The target is small ribosomal subunit protein uS15 from Solibacter usitatus.

Target sequence: MALAIEAKRQILTGNQRHKTDTGSPEVQIALLSTRITMLTEHFKTHKKDHGSRKGLLTLVAKRRRLLTYLRDTDPERYKAVLLKLGIRR

Starting minibinder: SLEEEIDVFFAQLVTTLKLEQRALERGDLKMAEKLQKLANKLLDNIQYRQAMIEGKPEEYPGYDEIMNFETNPEEFRKIYKEAKEAEAQ

Co-folded model of the target and the binder:
Amino acid sequence: MALAIEAKRQILTGNQRHKTDTGSPEVQIALLSTRITMLTEHFKTHKKDHGSRKGLLTLVAKRRRLLTYLRDTDPERYKAVLLKLGIRR
Amino acid sequence: SLEEEIDVFFAQLVTTLKLEQRALERGDLKMAEKLQKLANKLLDNIQYRQAMIEGKPEEYPGYDEIMNFETNPEEFRKIYKEAKEAEAQ
């Protein structure tokens, strides 16, 4: 039962082909946040760019999964990431 | 129409993401988390409607949760009001 459920979950997500070496969750969240900010600035002047909408939605969904993972597993790292996201670059 | 609803939710998502980043920059983690939760709800509502347009609503992860998702317009207005008041200080 548990193995079948896990296999279904992996198939449904489609993201288990490889764990890329993109770094820690904190690094991935920071990179995603930078790209999200760039896209939200893009939409100030390109409000009807429907092609870029999917890109933004994908990035927000990825960051949501990573943030949820950190909050559920390590609340101290989660708070540290949020504080770091507020630091100007 | 579904497309019109997506347009509204997407504009709200962009605004919510900008307010979240501003809350993070001022160290207001409580407001940032409220805005993250709001952004997550907006993301789900957009992705569900996009899946409906594509004729594949059951392929969207979390479809059952969205179908049972309670939409509360007062919650959105309250959070936006709180976020704007926090920035005015």

Every structure and every effect on binding described here is computed rather than measured.

What happens if we change the binder's tyrosine 63 to glutamate? Tyr63 sits in a loop and has no lasting contact with the target.

Prediction: The calculation favors the replacement, and this design becomes the running best. Glu63 doesn't engage the target either, so contacts don't explain the gain.

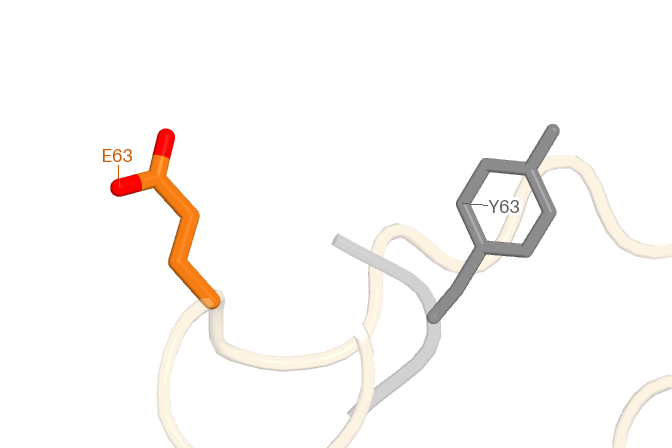
Tyrosine 63 (gray) to glutamate (orange), with the old binder overlaid on the new pose and no target residue (blue in other close-ups) near enough to draw. Only one of the repeated predictions is pictured each time, with dashes for its possible hydrogen bonds; a bond that most other predictions lack is treated as absent in the text.

What about its neighbor, aspartate 64 to asparagine? This loop residue also lacks a steady partner on the target.

Prediction: Computed binding is about the same, so Asp64 stays. Asn64 removes a negative charge and picks up no contact.

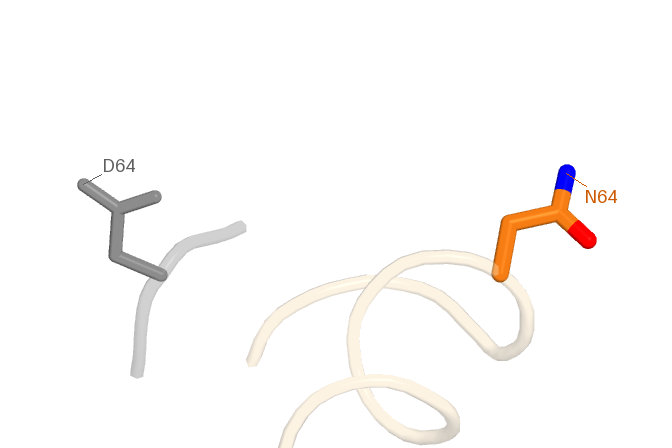
Aspartate 64 to asparagine, with the old binder overlaid on the new pose and no target residue nearby.

How does leucine 13 to lysine fare? Leu13, in the binder's first helix, only grazes the target's Leu57.

Prediction: The calculation strongly disfavors it. Lys13 lies against target Leu57 and Val60, while binder Leu17 loses its contacts with target Thr40, Leu56 and Val60. A charge beside this hydrophobic patch probably disturbs the surrounding packing.

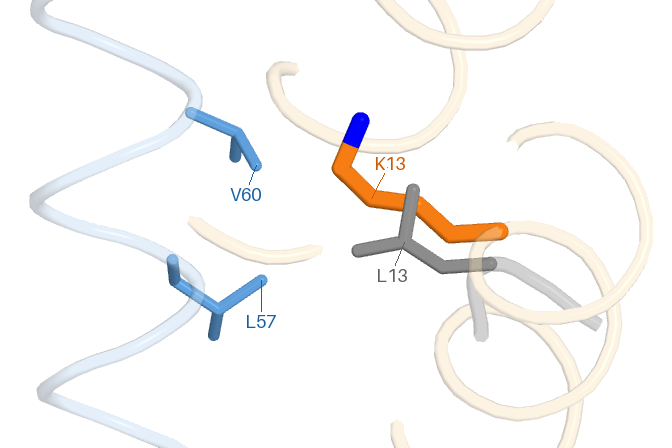
Leucine 13 to lysine, with target Leu57 and Val60.

What does glutamate 33 to isoleucine do? From the binder's second helix, Glu33 hydrogen-bonds to target Tyr78 and rests against target Leu82.

Prediction: It is predicted to impair binding. Ile33 still meets Leu82, but its side chain cannot form the hydrogen bond, which is the likely cost.

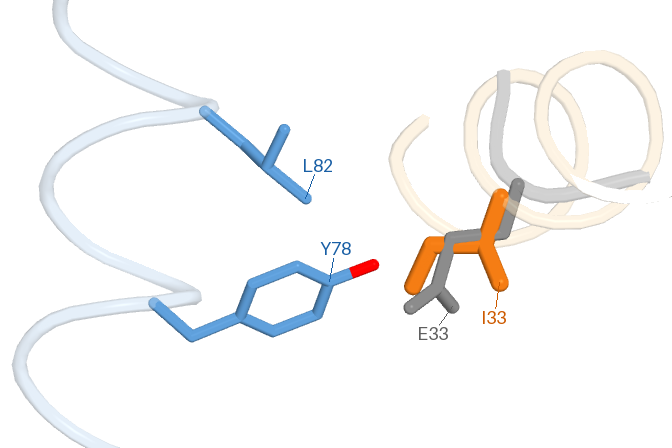
Glutamate 33 to isoleucine, with target Tyr78 and Leu82.

What if we change phenylalanine 10 to isoleucine? Phe10, in the first helix, nestles among the target's Phe43, Arg53, Leu56 and Leu57.

Prediction: This design is disfavored by the calculation. Ile10 reaches only Phe43 and Arg53, and binder Leu17 comes away from target Thr40, Leu56 and Val60. The smaller, branched side chain seems unable to fill the ring's space.

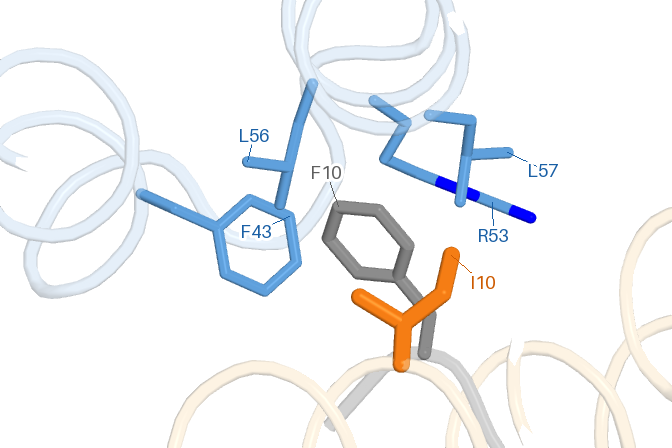
Phenylalanine 10 to isoleucine, with target Phe43, Arg53, Leu56 and Leu57.

How about leucine 13 to glycine? This removes the binder side chain that brushes target Leu57.

Prediction: The replacement is expected to impair binding. Gly13 has no stable target contact. Glycine tends to loosen helices, and leucine may also support the nearby hydrophobic packing.

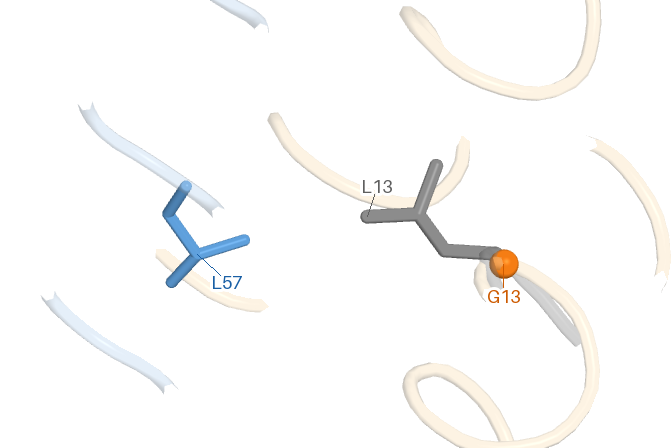
Leucine 13 to glycine, with target Leu57.

What comes of changing proline 73 to threonine? Pro73 lies in the binder's third helix, without a steady target contact.

Prediction: It is predicted to improve binding, and Thr73 joins Glu63 in the running best. Threonine gains no target contact, so the interface offers no explanation. An effect on the binder's own fold is possible.

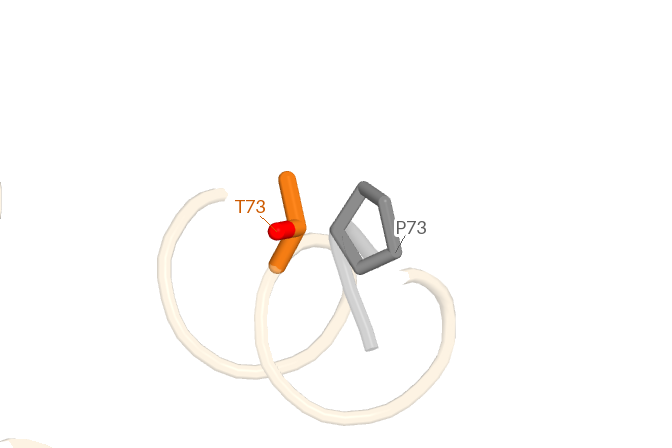
Proline 73 to threonine, with no target residue close enough to show.

How does leucine 13 to lysine play out with Thr73 in place? Leu13 still makes only glancing contact with target Leu57.

Prediction: Again it is strongly disfavored by the calculation. This time the binder cannot be placed reliably on the target, so there are no new contacts to interpret. The result fits the idea that charge is unwelcome here.

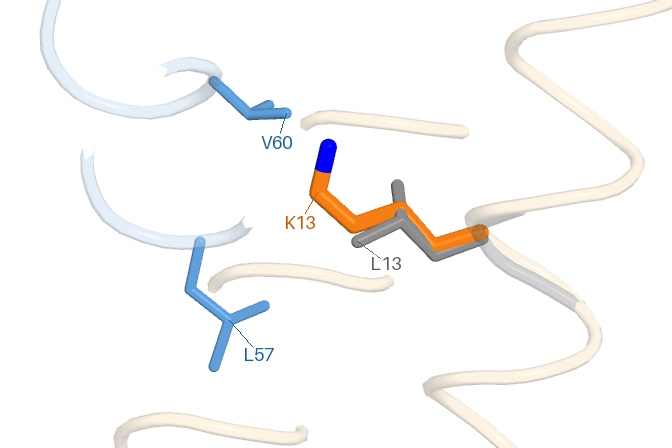
Leucine 13 to lysine, with the variant overlaid on the earlier design's pose beside target Leu57 and Val60.

What about phenylalanine 10 to lysine? In the running best, the ring touches target Phe43, Arg53, Leu56 and Leu57.

Prediction: The replacement is predicted to impair binding severely. Lys10 merely skims Arg53 and Leu57. Binder Lys18 also loses target Lys44, and binder Glu33 loses target Leu82. Giving up aromatic packing while putting a positive charge near Arg53 is probably a double penalty.

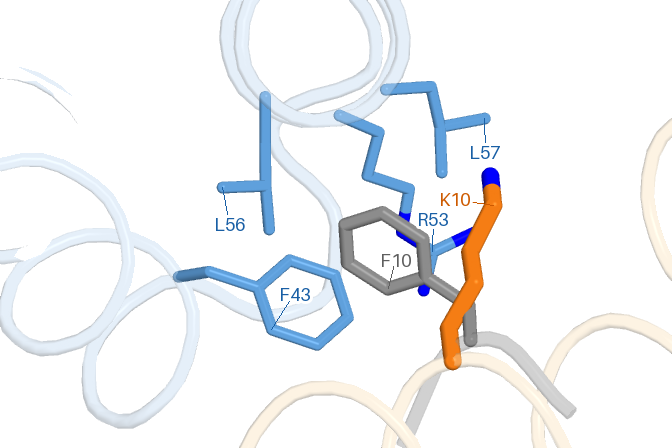
Phenylalanine 10 to lysine, with target Phe43, Arg53, Leu56 and Leu57.

What is the effect of leucine 17 to methionine? Leu17, in the first helix, fits against the target's Ile36, Thr40, Leu56 and Val60.

Prediction: The calculation disfavors this design. Met17 keeps only Ile36 and Val60. Binder Val14 and Lys18 both lose target Thr40, and Lys18 also loses target Lys44. Methionine is hydrophobic too, so leucine's branched shape appears to matter.

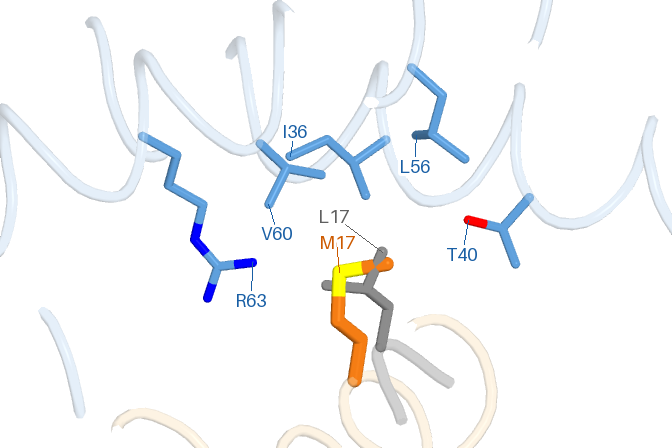
Leucine 17 to methionine, with target Ile36, Thr40, Leu56, Val60 and Arg63.

What if we change lysine 18 to isoleucine? This first-helix residue leans on target Thr40 and Lys44, bringing two positive charges close together.

Prediction: Modelled binding hardly moves, and Lys18 stays. Ile18 keeps both contacts, but binder Arg22 now sits near Lys44, perhaps trading one repulsion for another.

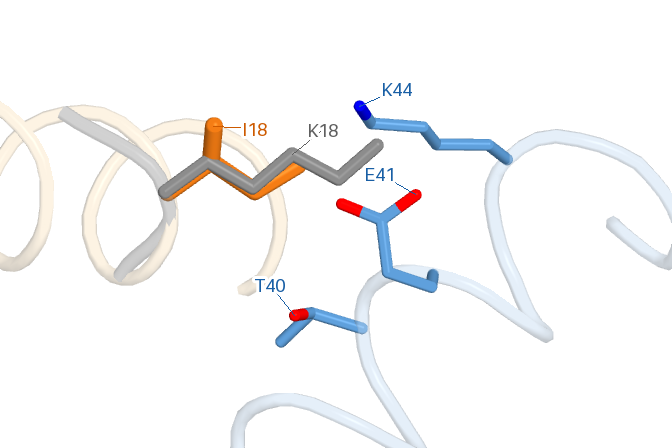
Lysine 18 to isoleucine, with target Thr40, Glu41 and Lys44.

How does a charge reversal, glutamate 25 to arginine, turn out? Glu25, farther along the first helix, rests against target Arg88.

Prediction: The calculation has no real preference, so the running best stands. Arg25 only brushes target Gly86 and Arg88, suggesting that the original contact contributes little.

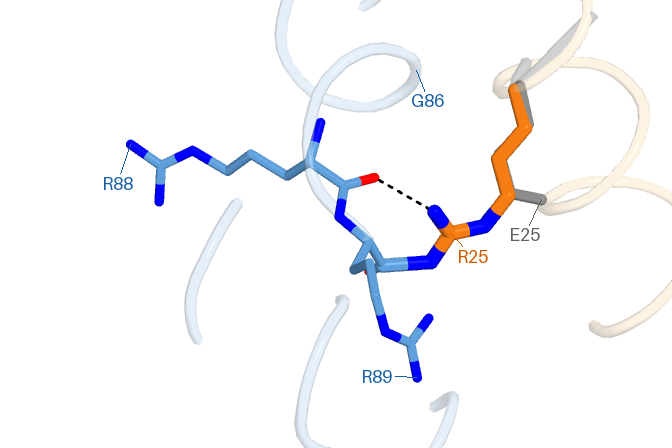
Glutamate 25 to arginine, with target Gly86, Arg88 and Arg89.

What does leucine 17 to threonine do? The binder's leucine spans target Ile36, Thr40, Leu56 and Val60.

Prediction: Binding is predicted to suffer. Thr17 touches Thr40 alone, and is probably too short and polar to cover the three hydrophobic residues.

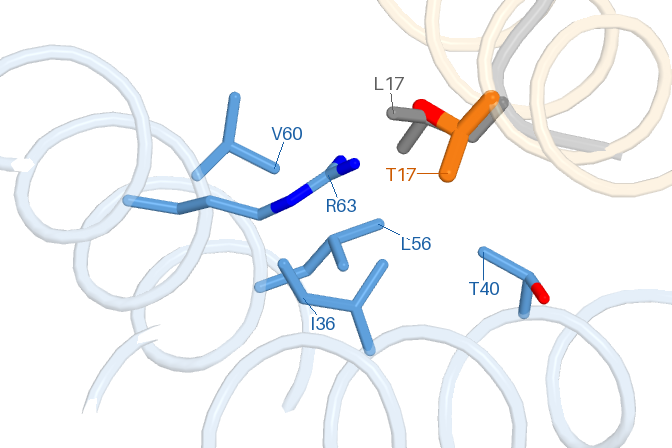
Leucine 17 to threonine, with target Ile36, Thr40, Leu56, Val60 and Arg63.

How about aspartate 7 to glutamate? Asp7, early in the first helix, forms a salt bridge with target Arg53.

Prediction: Computed binding is essentially unchanged, and Asp7 is kept. Glu7 makes only light contact with target His50 and Arg53. The exact salt bridge seems dispensable, at least while the negative charge remains.

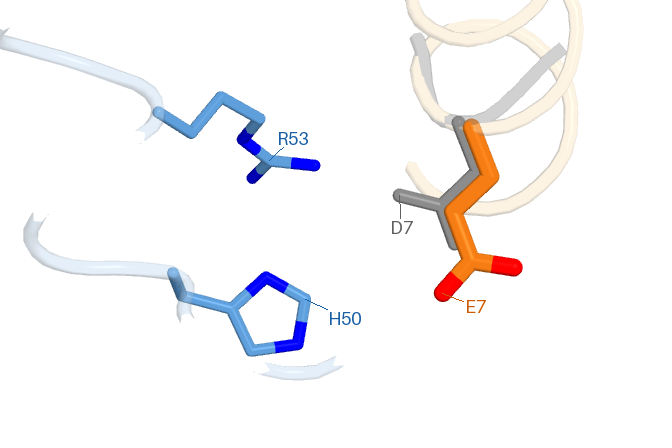
Aspartate 7 to glutamate, with target His50 and Arg53.

What happens with phenylalanine 10 to tryptophan? A larger ring takes the place of the one touching target Phe43, Arg53, Leu56 and Leu57.

Prediction: Tryptophan is disfavored by the calculation. It retains all four partners, and binder Leu29 gains a contact with target Lys79, so the contacts don't account for the result. The site may simply suit phenylalanine's size and shape better.

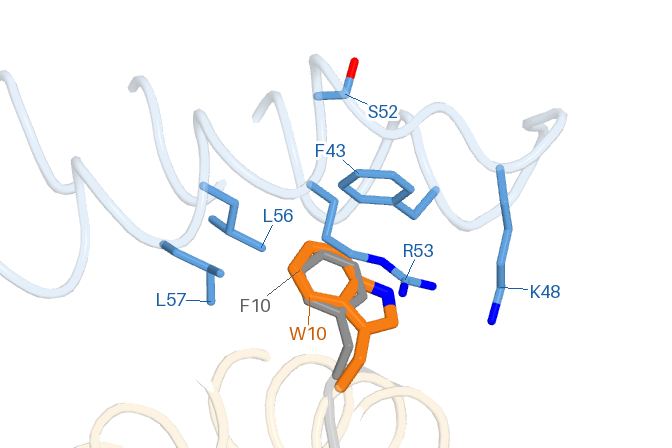
Phenylalanine 10 to tryptophan, with target Phe43, Lys48, Ser52, Arg53, Leu56 and Leu57.

How does glutamine 36 to valine fare? Gln36, in the binder's second helix, hydrogen-bonds to target Tyr78.

Prediction: This replacement is predicted to impair binding. Val36 has no lasting target contact. As at binder position 33, losing a polar partner for Tyr78 is the likely cause.

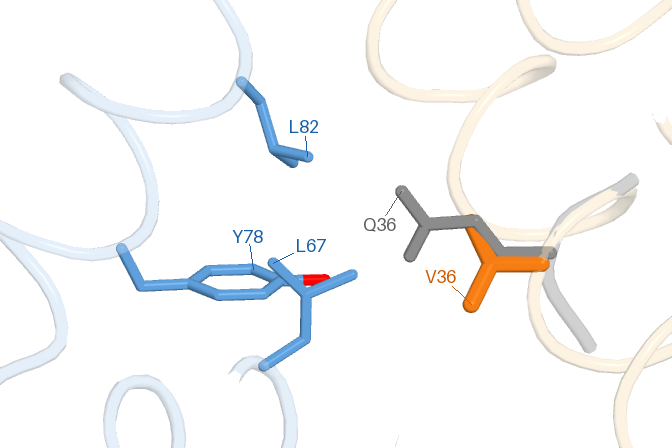
Glutamine 36 to valine, with target Leu67, Tyr78 and Leu82.

What about lysine 18 to proline? Lys18 contacts target Thr40 and the like-charged Lys44.

Prediction: The calculation rates it about the same, and it is not carried forward. Pro18 touches only Thr40, which binder Val14 and Leu17 no longer reach. Proline often strains a helix, but this position appears tolerant, and the lost contacts seem to count for little.

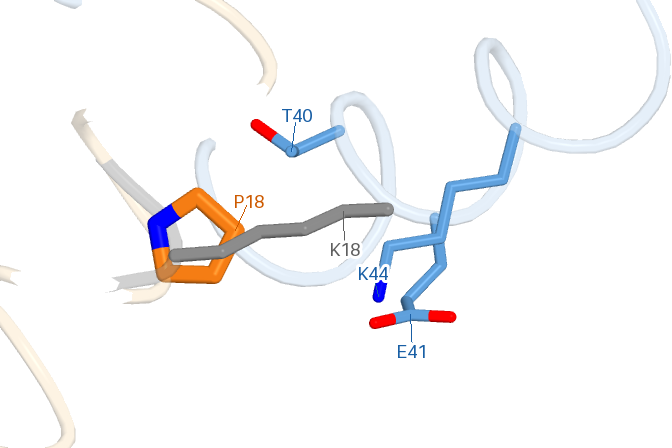
Lysine 18 to proline, with target Thr40, Glu41 and Lys44.

The best design overall combines tyrosine 63 to glutamate with proline 73 to threonine. The calculation favors it over the start, and its interface is predicted with confidence.

Final sequence: SLEEEIDVFFAQLVTTLKLEQRALERGDLKMAEKLQKLANKLLDNIQYRQAMIEGKPEEYPGEDEIMNFETNTEEFRKIYKEAKEAEAQ

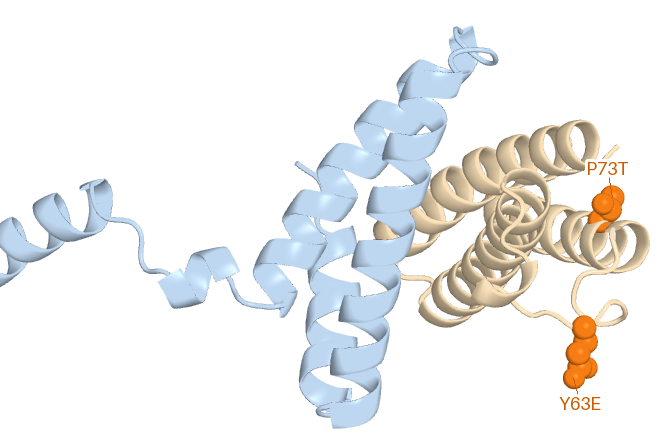
The final complex, with the target in pale blue, the binder in pale orange, and binder Glu63 and Thr73 as orange spheres.

For this target, the predictions favor a closely fitted hydrophobic face on the binder's first helix. They prefer phenylalanine at position 10, against target Phe43, Arg53, Leu56 and Leu57, and leucine at 17, against target Ile36, Leu56 and Val60. Leucine is also preferred at 13, despite its light contact. On the second helix, they favor polar side chains at 33 and 36 that can hydrogen-bond to target Tyr78. The model also shows salt bridges from binder Glu20 and Asp44 to target Arg63 and Arg64, respectively, and hydrophobic packing by binder Leu24, Leu29, Leu43 and Ile46, though no replacement tests these.

Binder positions 7, 18, 25 and 64 tolerate the replacements tried, and the favored Glu63 and Thr73 lie outside the interface. The predictions argue most strongly against lysine at 10 or 13. They also disfavor resizing or reshaping the side chains at 10, 13 and 17, and giving Tyr78 nonpolar neighbors in place of its hydrogen-bond partners.